How does an antibody grip a surface where exposed hydrophobic side chains lie among acidic ones? Covering the first kind is favorable, but burying the second costs hydration that polar partners must repay. That was the problem posed by this site on the DNA translocase FtsK from Alcaligenaceae.

The target sequence: MGDPDDEPYQLAVNVVLENKVASISAIQRHLAIGYNQAARHLERMERDGIVSAMEPNGHREILWANAPA

The starting antibody Fv: VH: EVQLEESGPELVKPGASVKISCKASGYTSSIHIDNWLRQKPGQGLEWIGWVFTTVKGYNEKFKDKATLTADTSSSIVYMHLSSLTSDDNAVYFCTRVYFRPNKNYWGEGTLLTVSS VL: DILMTQTPLSLPVSLGDQASISCRSSQSVQSSTGINLLEWYLQKPGQSPTLLIYKASTRASGVPDRFSGSGSGTDFTLKISRVEAEDLGVYYCFQHRQLPPTFGAGTKLEVK

Backbone model:
Amino acid sequence: MGDPDDEPYQLAVNVVLENKVASISAIQRHLAIGYNQAARHLERMERDGIVSAMEPNGHREILWANAPA
Amino acid sequence: EVQLEESGPELVKPGASVKISCKASGYTSSIHIDNWLRQKPGQGLEWIGWVFTTVKGYNEKFKDKATLTADTSSSIVYMHLSSLTSDDNAVYFCTRVYFRPNKNYWGEGTLLTVSS
Amino acid sequence: DILMTQTPLSLPVSLGDQASISCRSSQSVQSSTGINLLEWYLQKPGQSPTLLIYKASTRASGVPDRFSGSGSGTDFTLKISRVEAEDLGVYYCFQHRQLPPTFGAGTKLEVK
Repeated sequence: MGDPDDEPYQLAVNVVLENKVASISAIQRHLAIGYNQAARHLERMERDGIVSAMEPNGHREILWANAPA
Repeated sequence: EVQLEESGPELVKPGASVKISCKASGYTSSIHIDNWLRQKPGQGLEWIGWVFTTVKGYNEKFKDKATLTADTSSSIVYMHLSSLTSDDNAVYFCTRVYFRPNKNYWGEGTLLTVSS
Repeated sequence: DILMTQTPLSLPVSLGDQASISCRSSQSVQSSTGINLLEWYLQKPGQSPTLLIYKASTRASGVPDRFSGSGSGTDFTLKISRVEAEDLGVYYCFQHRQLPPTFGAGTKLEVK
């Protein structure tokens, strides 16, 4: 629900959108958080429609307003 | 229910700058992305850019015209438009996209008139 | 930039008719996992646009089931099964697969 303590998720979304990369390792590096927490953020981003489901190669596409340069 | 309140109409001279604001109210939940678009008289819609906190994306056409900022503590998004000409005459819309539920909100539009 | 071509540009109808609007993109708007990043909007006279359909075929909250979207890749269709007076206005398709996200030129739905 609209929880004002949603900052950890918001920071994870910042990492994904700013760096144009939707990976557990990128989130872990930038936020200094554990594997499971980073994975849960990406799973939520998938449910929220921000990233795609994981492809066979482990990659996820960023779905909102993104384009290759 | 979310409401987006844009700043009022602007009448400016060629060469001037303007800062249009968009204040969101009535909402306390999930993640969102804010956008700016414009619609020239009798024409369709052009996307200008989006902002999420400090992260931004711009239409290359507007990269040197528009600057987007956000004040997350007040729920206000700003668009600064510079070096205005009559080609910039349009209604400027802010939008907010929530992903769950998938819902888009639009401001009422800010009419910009560049005259003389 | 992805060019979005809508046809027809003007669509006169009688109330109660079915209406069909086409949108074609110059490049695929489908993601690598098969999601069509394509939306339909209605702008009624004097109003801001409102979202009707996202992901090509999913109705937004509160949108009547007489609106349906279909298509994939580069070819998309919006259908209105029985046009009502409140449906009149300009319809836009919109892609957000690639920056800049772009709109079609619009289709004006109007009474004959």

Nothing was tested at the bench, and all structures and binding effects here were computed. H: and L: mark the antibody's heavy and light chains, target residues have no prefix, and numbering runs sequentially along each chain.

In the starting model, CDR-H1 and CDR-H2 lay along the helix from Tyr9 to Glu18. CDR-H3 reached Asp48 and Ile50, the light chain met Glu55 and Glu61, and both chains touched Trp64.

## Mutant 1

With H:I33L/H:V97L, predicted affinity improved over the starting design. These CDR-H1 and CDR-H3 positions rested against Trp64 before and after. L:Phe94 now joined them, and H:Arg100 gained a backbone hydrogen bond to Asp48. The leucines may have fitted the indole better, though neither was tried alone. This became the current lead.

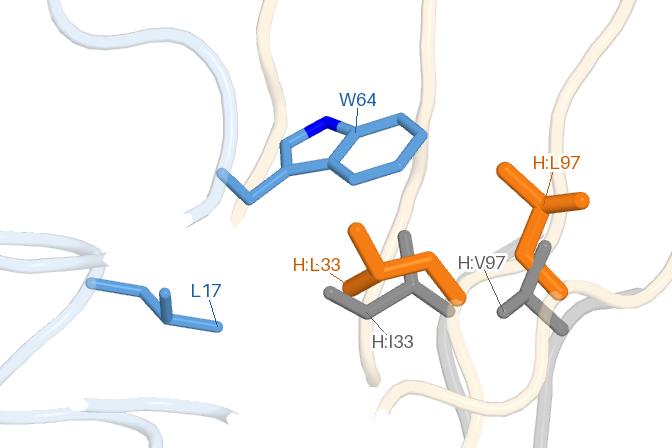
H:I33L/H:V97L near Leu17 and Trp64, with old side chains gray, new ones orange and target residues blue. Each close-up shows one of several predicted models, with close polar atoms joined by dashes; only those that persist from model to model count as bonds in the text.

## Mutant 2

For H:R100Y, the computed verdict was neutral. The CDR-H3 arginine had touched Arg47 and Asp48, whereas tyrosine only grazed Asp48 and lost the backbone bond. Those contacts apparently contributed little overall, and the lead kept arginine.

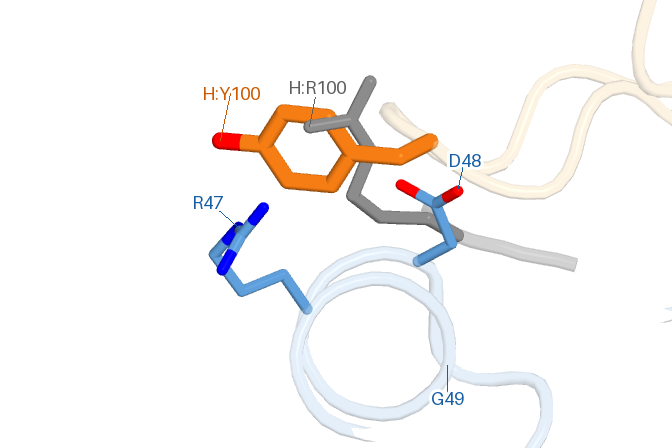
H:R100Y with Arg47, Asp48 and Gly49.

## Mutant 3

The H:I31V/H:G57S mutant was predicted to engage FtsK more strongly. Valine kept Tyr9 but gave up Val13, while the CDR-H2 serine brushed Ala65, where glycine had had no steady partner. H:Ser30 gained a backbone hydrogen bond to Gln10, H:Thr53 also reached Gln10, and H:Phe99 met Asp48, although H:Arg100 lost contacts. Perhaps the smaller valine let the loops settle against the helix. Both mutations entered the lead.

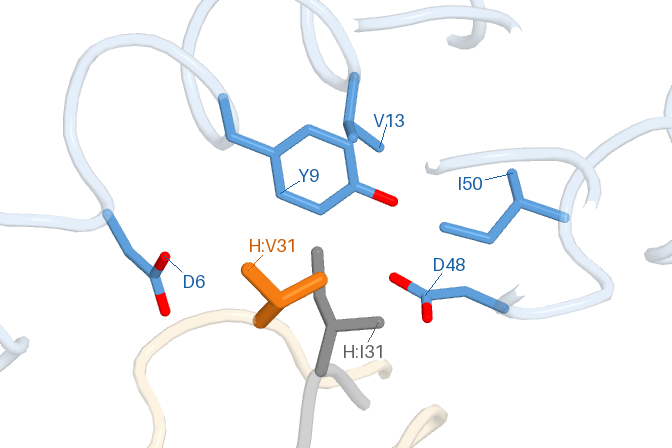
H:I31V with Asp6, Tyr9, Val13, Asp48 and Ile50.

## Mutant 4

The binder bearing H:V31T/L:S32P was expected to hold less tightly than the current lead. Threonine only skimmed Tyr9, and H:Ser30 and H:Thr53 lost Gln10. In CDR-L1, proline still touched Glu55 and Glu61, but without serine's hydroxyl or backbone NH it could not hydrogen-bond to them. Either change could explain the loss.

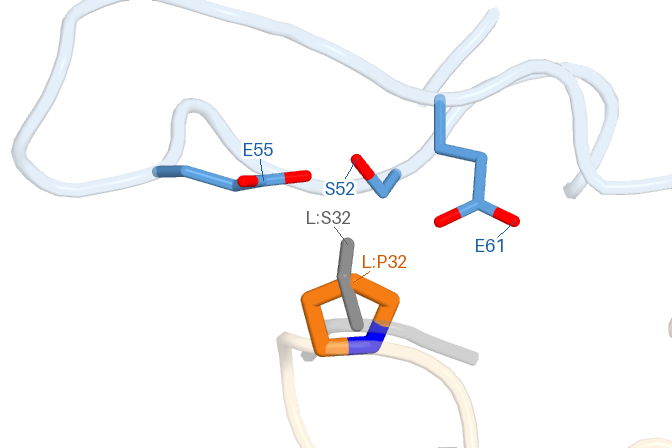
L:S32P with Ser52, Glu55 and Glu61.

## Mutant 5

In the model, H:V31P/H:V55T made the binder far less sticky. Proline traded Tyr9 for a backbone hydrogen bond to Asn14. H:Val55 in CDR-H2 had covered Asn14, Leu17 and Glu18, but threonine scarcely reached Glu18, and the pose shifted. Giving up two nonpolar contacts with the helix probably outweighed the new bond.

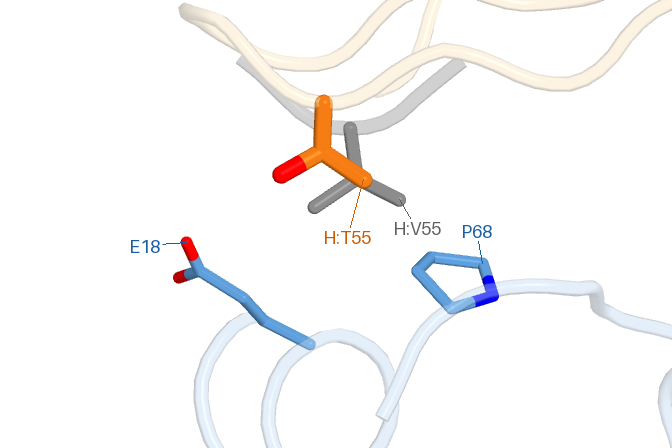
H:V55T near Glu18 and Pro68, with the old binder laid onto the new pose.

## Mutant 6

With H:W50L/L:L99F, predicted affinity fell sharply. H:Trp50 had rested on Leu17, and L:Leu99 in CDR-L3 on Ala65. The mutant could not be placed reliably, so its contacts explained nothing. Shrinking the tryptophan might have left a gap, or phenylalanine might have crowded the loop.

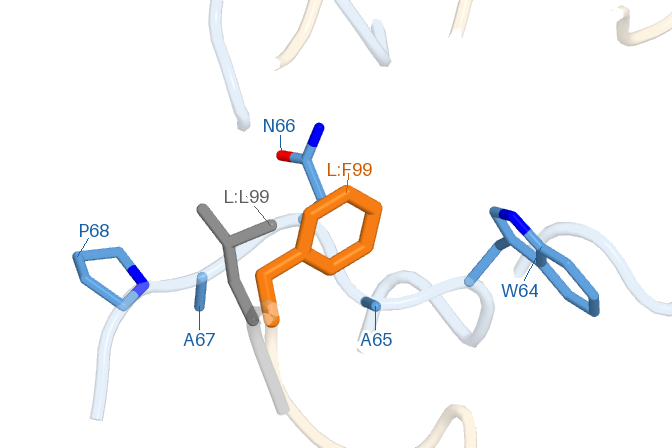
L:L99F laid onto the earlier design's pose, beside Trp64 through Pro68.

## Mutant 7

For H:L33I/L:L99I, the computed verdict was a loss. H:Ile33 still touched Trp64, and L:Ile99 kept Ala65 while adding contact and a backbone hydrogen bond with Asn66. The contacts did not account for the decline, though it was consistent with Trp64 preferring leucine's shape.

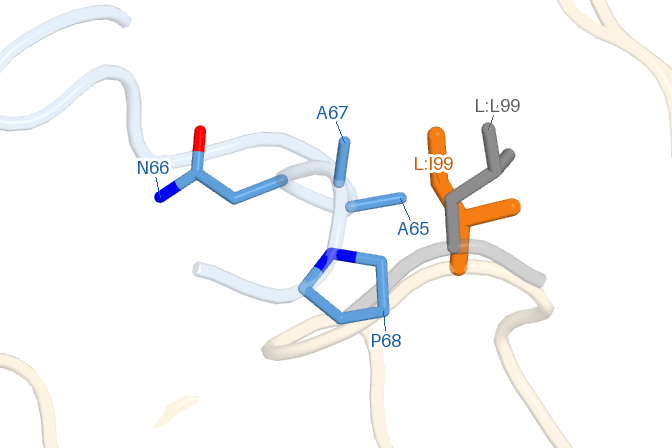
L:L99I with Ala65, Asn66, Ala67 and Pro68.

## Mutant 8

The H:S30H/H:V31N mutant's modelled engagement faded badly. Histidine met Asp3, losing the backbone bond to Gln10, and asparagine moved from Tyr9 to Gln10. New CDR-H3 contacts with Asp48, Gly49 and Trp64 did not compensate. The larger, polar pair seemed to unseat CDR-H1.

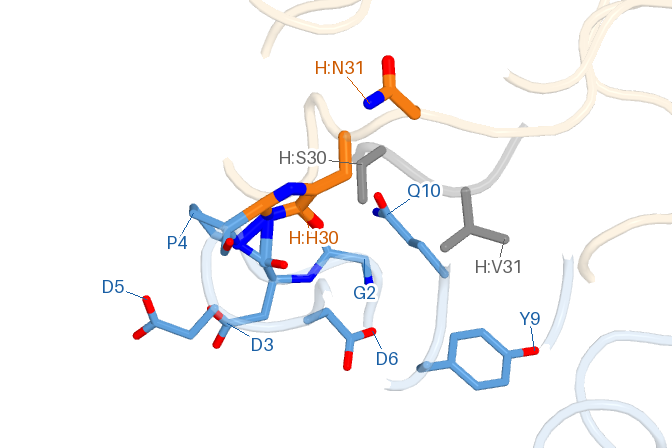
H:S30H/H:V31N near Asp3, Asp6, Tyr9 and Gln10.

## Mutant 9

The binder bearing H:F99D/L:E39K was predicted to hold far less tightly than the lead. Phenylalanine had lain against Asp48 and Ile50, and the CDR-L1 glutamate had grazed Trp64. Neither replacement found a steady partner. Aspartate plausibly suffered from both the missing ring and repulsion by Asp48, but lysine may have shared the blame.

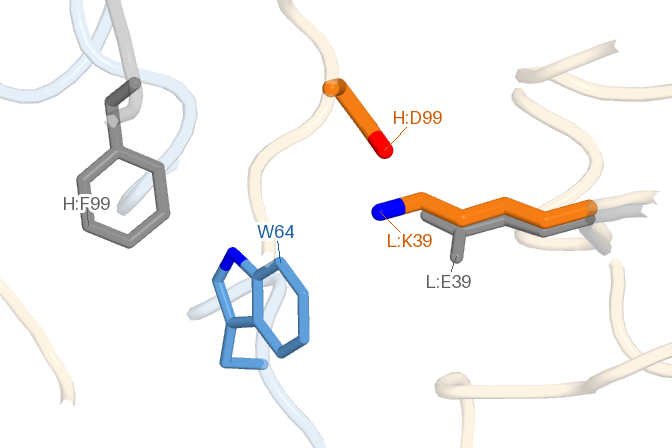
H:F99D/L:E39K near Trp64, with the old binder laid onto the new pose.

## Mutant 10

H:L33S/L:S31R left the binder much less sticky in the calculation. L:Ser31 had just brushed Glu61 and Leu63, and arginine formed a salt bridge with Glu61. H:Ser33 still touched Trp64, but the pose shifted and H:Leu97 lost the indole. The salt bridge apparently could not offset a thinner hydrophobic pocket, added bulk in CDR-L1, or both.

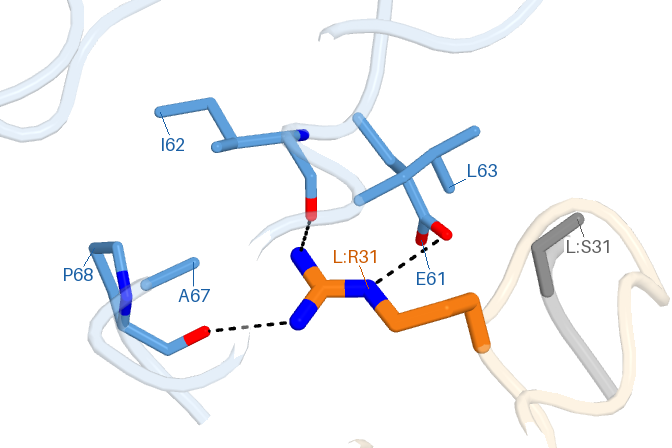
L:S31R with Glu61, Ile62, Leu63, Ala67 and Pro68.

## Mutant 11

With H:T54S/H:V55D, predicted affinity dropped steeply. Serine lost threonine's light touch on Asn14, and aspartate abandoned valine's patch, merely grazing Lys20. The pose moved, separating H:Trp50 from Leu17 and H:Val31 from Tyr9. A carboxylate was probably unwelcome between hydrophobic Leu17 and acidic Glu18.

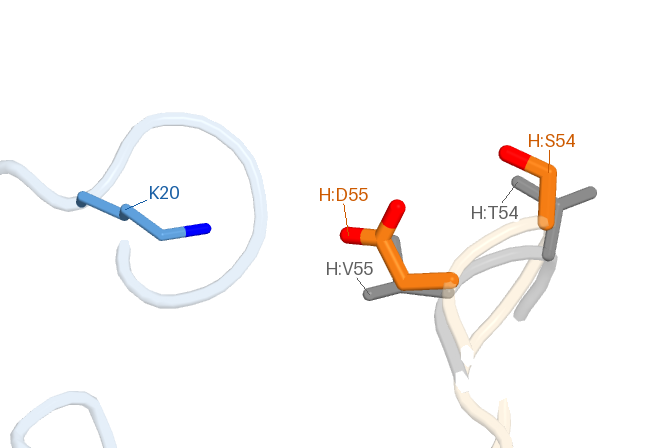
H:V55D/H:T54S near Lys20, with the old binder laid onto the new pose.

## Mutant 12

For H:V55K, the computed verdict was a large loss. Lysine touched Glu18 and Pro68 and hydrogen-bonded to the Glu18 backbone, but left Asn14 and Leu17. Again the pose shifted and H:Trp50 lost Leu17. Together with the threonine and aspartate mutants, this single mutation suggested that the position needed a compact nonpolar group.

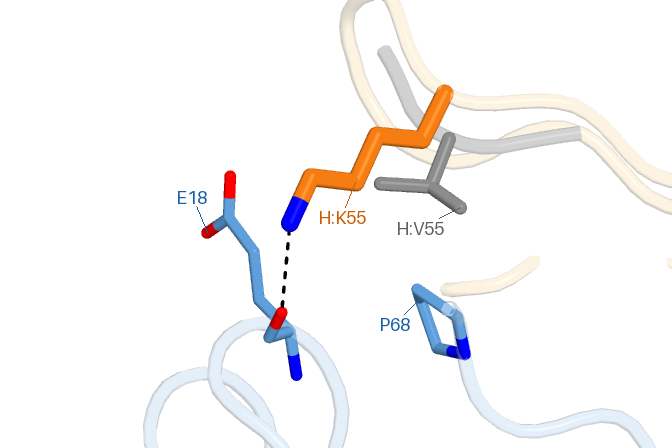
H:V55K near Glu18 and Pro68, with the old binder laid onto the new pose.

## Mutant 13

The L:E39F/L:L99W mutant was expected to engage more weakly. Tryptophan extended leucine's Ala65 contact through Pro68, but phenylalanine lost glutamate's slight contact with Trp64, and H:Thr53 left Gln10. Broader coverage did not rescue the pair, and the cause remained unclear.

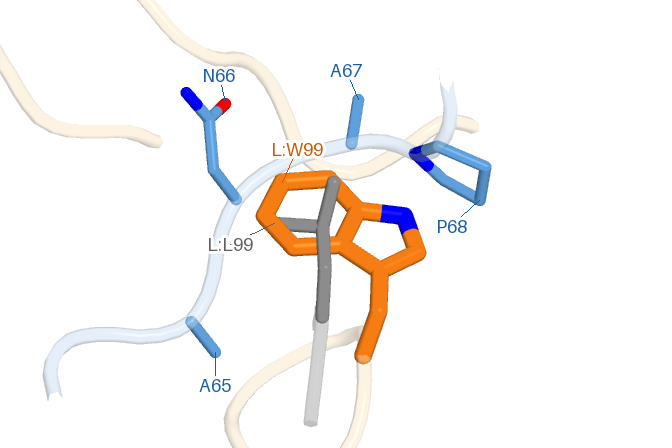
L:L99W with Ala65, Asn66, Ala67 and Pro68.

## Mutant 14

The binder bearing H:N102Y was predicted to hold more tightly than the lead. This CDR-H3 asparagine had made no steady contact, and tyrosine only brushed Trp64. So light a touch hardly explained the gain, though the ring may have shielded the indole or steadied the loop. The mutation joined the lead.

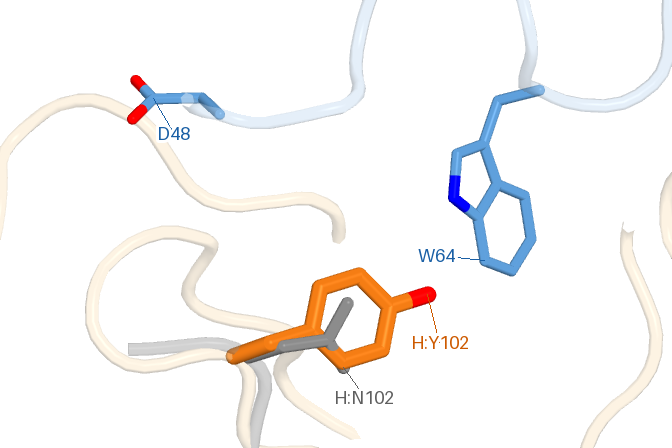
H:N102Y with Asp48 and Trp64.

## Mutant 15

In the model, L:S31K made the binder much less sticky. Lysine pressed against Glu61 and Leu63, which serine had only skimmed, and L:Arg97 lost its salt bridge to Glu61. As with arginine earlier, a long cation here appeared to disturb the existing arrangement.

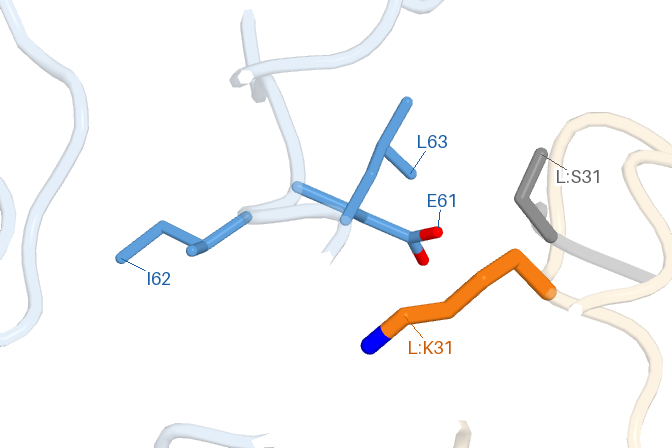
L:S31K with Glu61, Ile62 and Leu63.

## Mutant 16

With L:T58E, predicted affinity stayed about the same. Neither residue at this CDR-L2 position made steady contact with FtsK, which probably explained the indifference. The lead kept threonine.

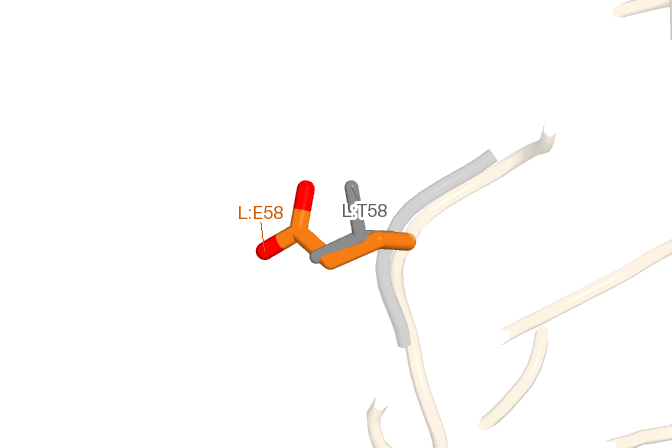
L:T58E, with no target residue close enough to be drawn.

## The design and its site

The best design carried H:I31V/H:I33L/H:G57S/H:V97L/H:N102Y. It had a confidently modelled interface and was predicted to bind far better than the starting antibody.

Its sequence: VH: EVQLEESGPELVKPGASVKISCKASGYTSSVHLDNWLRQKPGQGLEWIGWVFTTVKSYNEKFKDKATLTADTSSSIVYMHLSSLTSDDNAVYFCTRLYFRPYKNYWGEGTLLTVSS VL: DILMTQTPLSLPVSLGDQASISCRSSQSVQSSTGINLLEWYLQKPGQSPTLLIYKASTRASGVPDRFSGSGSGTDFTLKISRVEAEDLGVYYCFQHRQLPPTFGAGTKLEVK

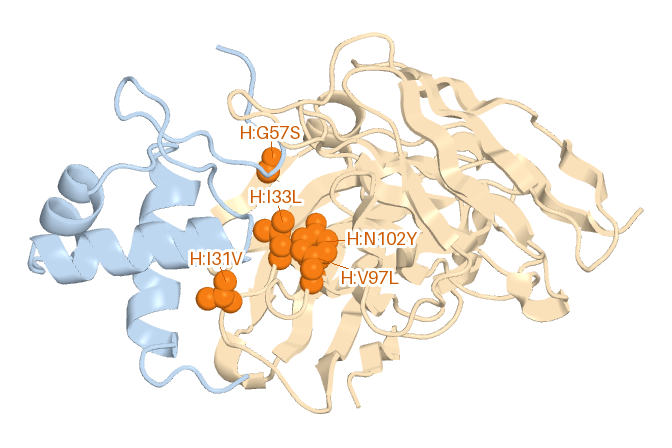
The whole final complex, with the target pale blue, the binder pale orange and side chains that differ from the start as orange spheres.

So what did this target want? The predictions favored a hydrophobic enclosure for Trp64, built from H:Leu33, H:Leu97, L:Phe94, L:His96 and H:Phe99, with H:Tyr102 nearby. H:Phe99 also covered Ile50. Along the helix, they favored compact valines, H:Val31 against Tyr9 and H:Val55 against Leu17. H:Trp50 and H:Phe52 supplied aromatic cover, while H:Ser30 and H:Thr53 hydrogen-bonded to Gln10 and Asn14.

At the acidic loop, the models favored the small, hydrogen-bonding L:Ser32 beside Glu55 and Glu61, with L:Arg97 providing the charge. No mutant replacing L:Leu99 beside Ala65 helped, although each carried a second mutation. H:Arg100 and L:Thr58 each tolerated the replacement tried.

The predictions argued most clearly against lysine in place of H:Val55 or L:Ser31. Paired mutations also warned against polar replacements at the hydrophobic contacts and proline in the contacting loops. A new salt bridge or hydrogen bond generally did not pay when it came at the expense of the existing fit.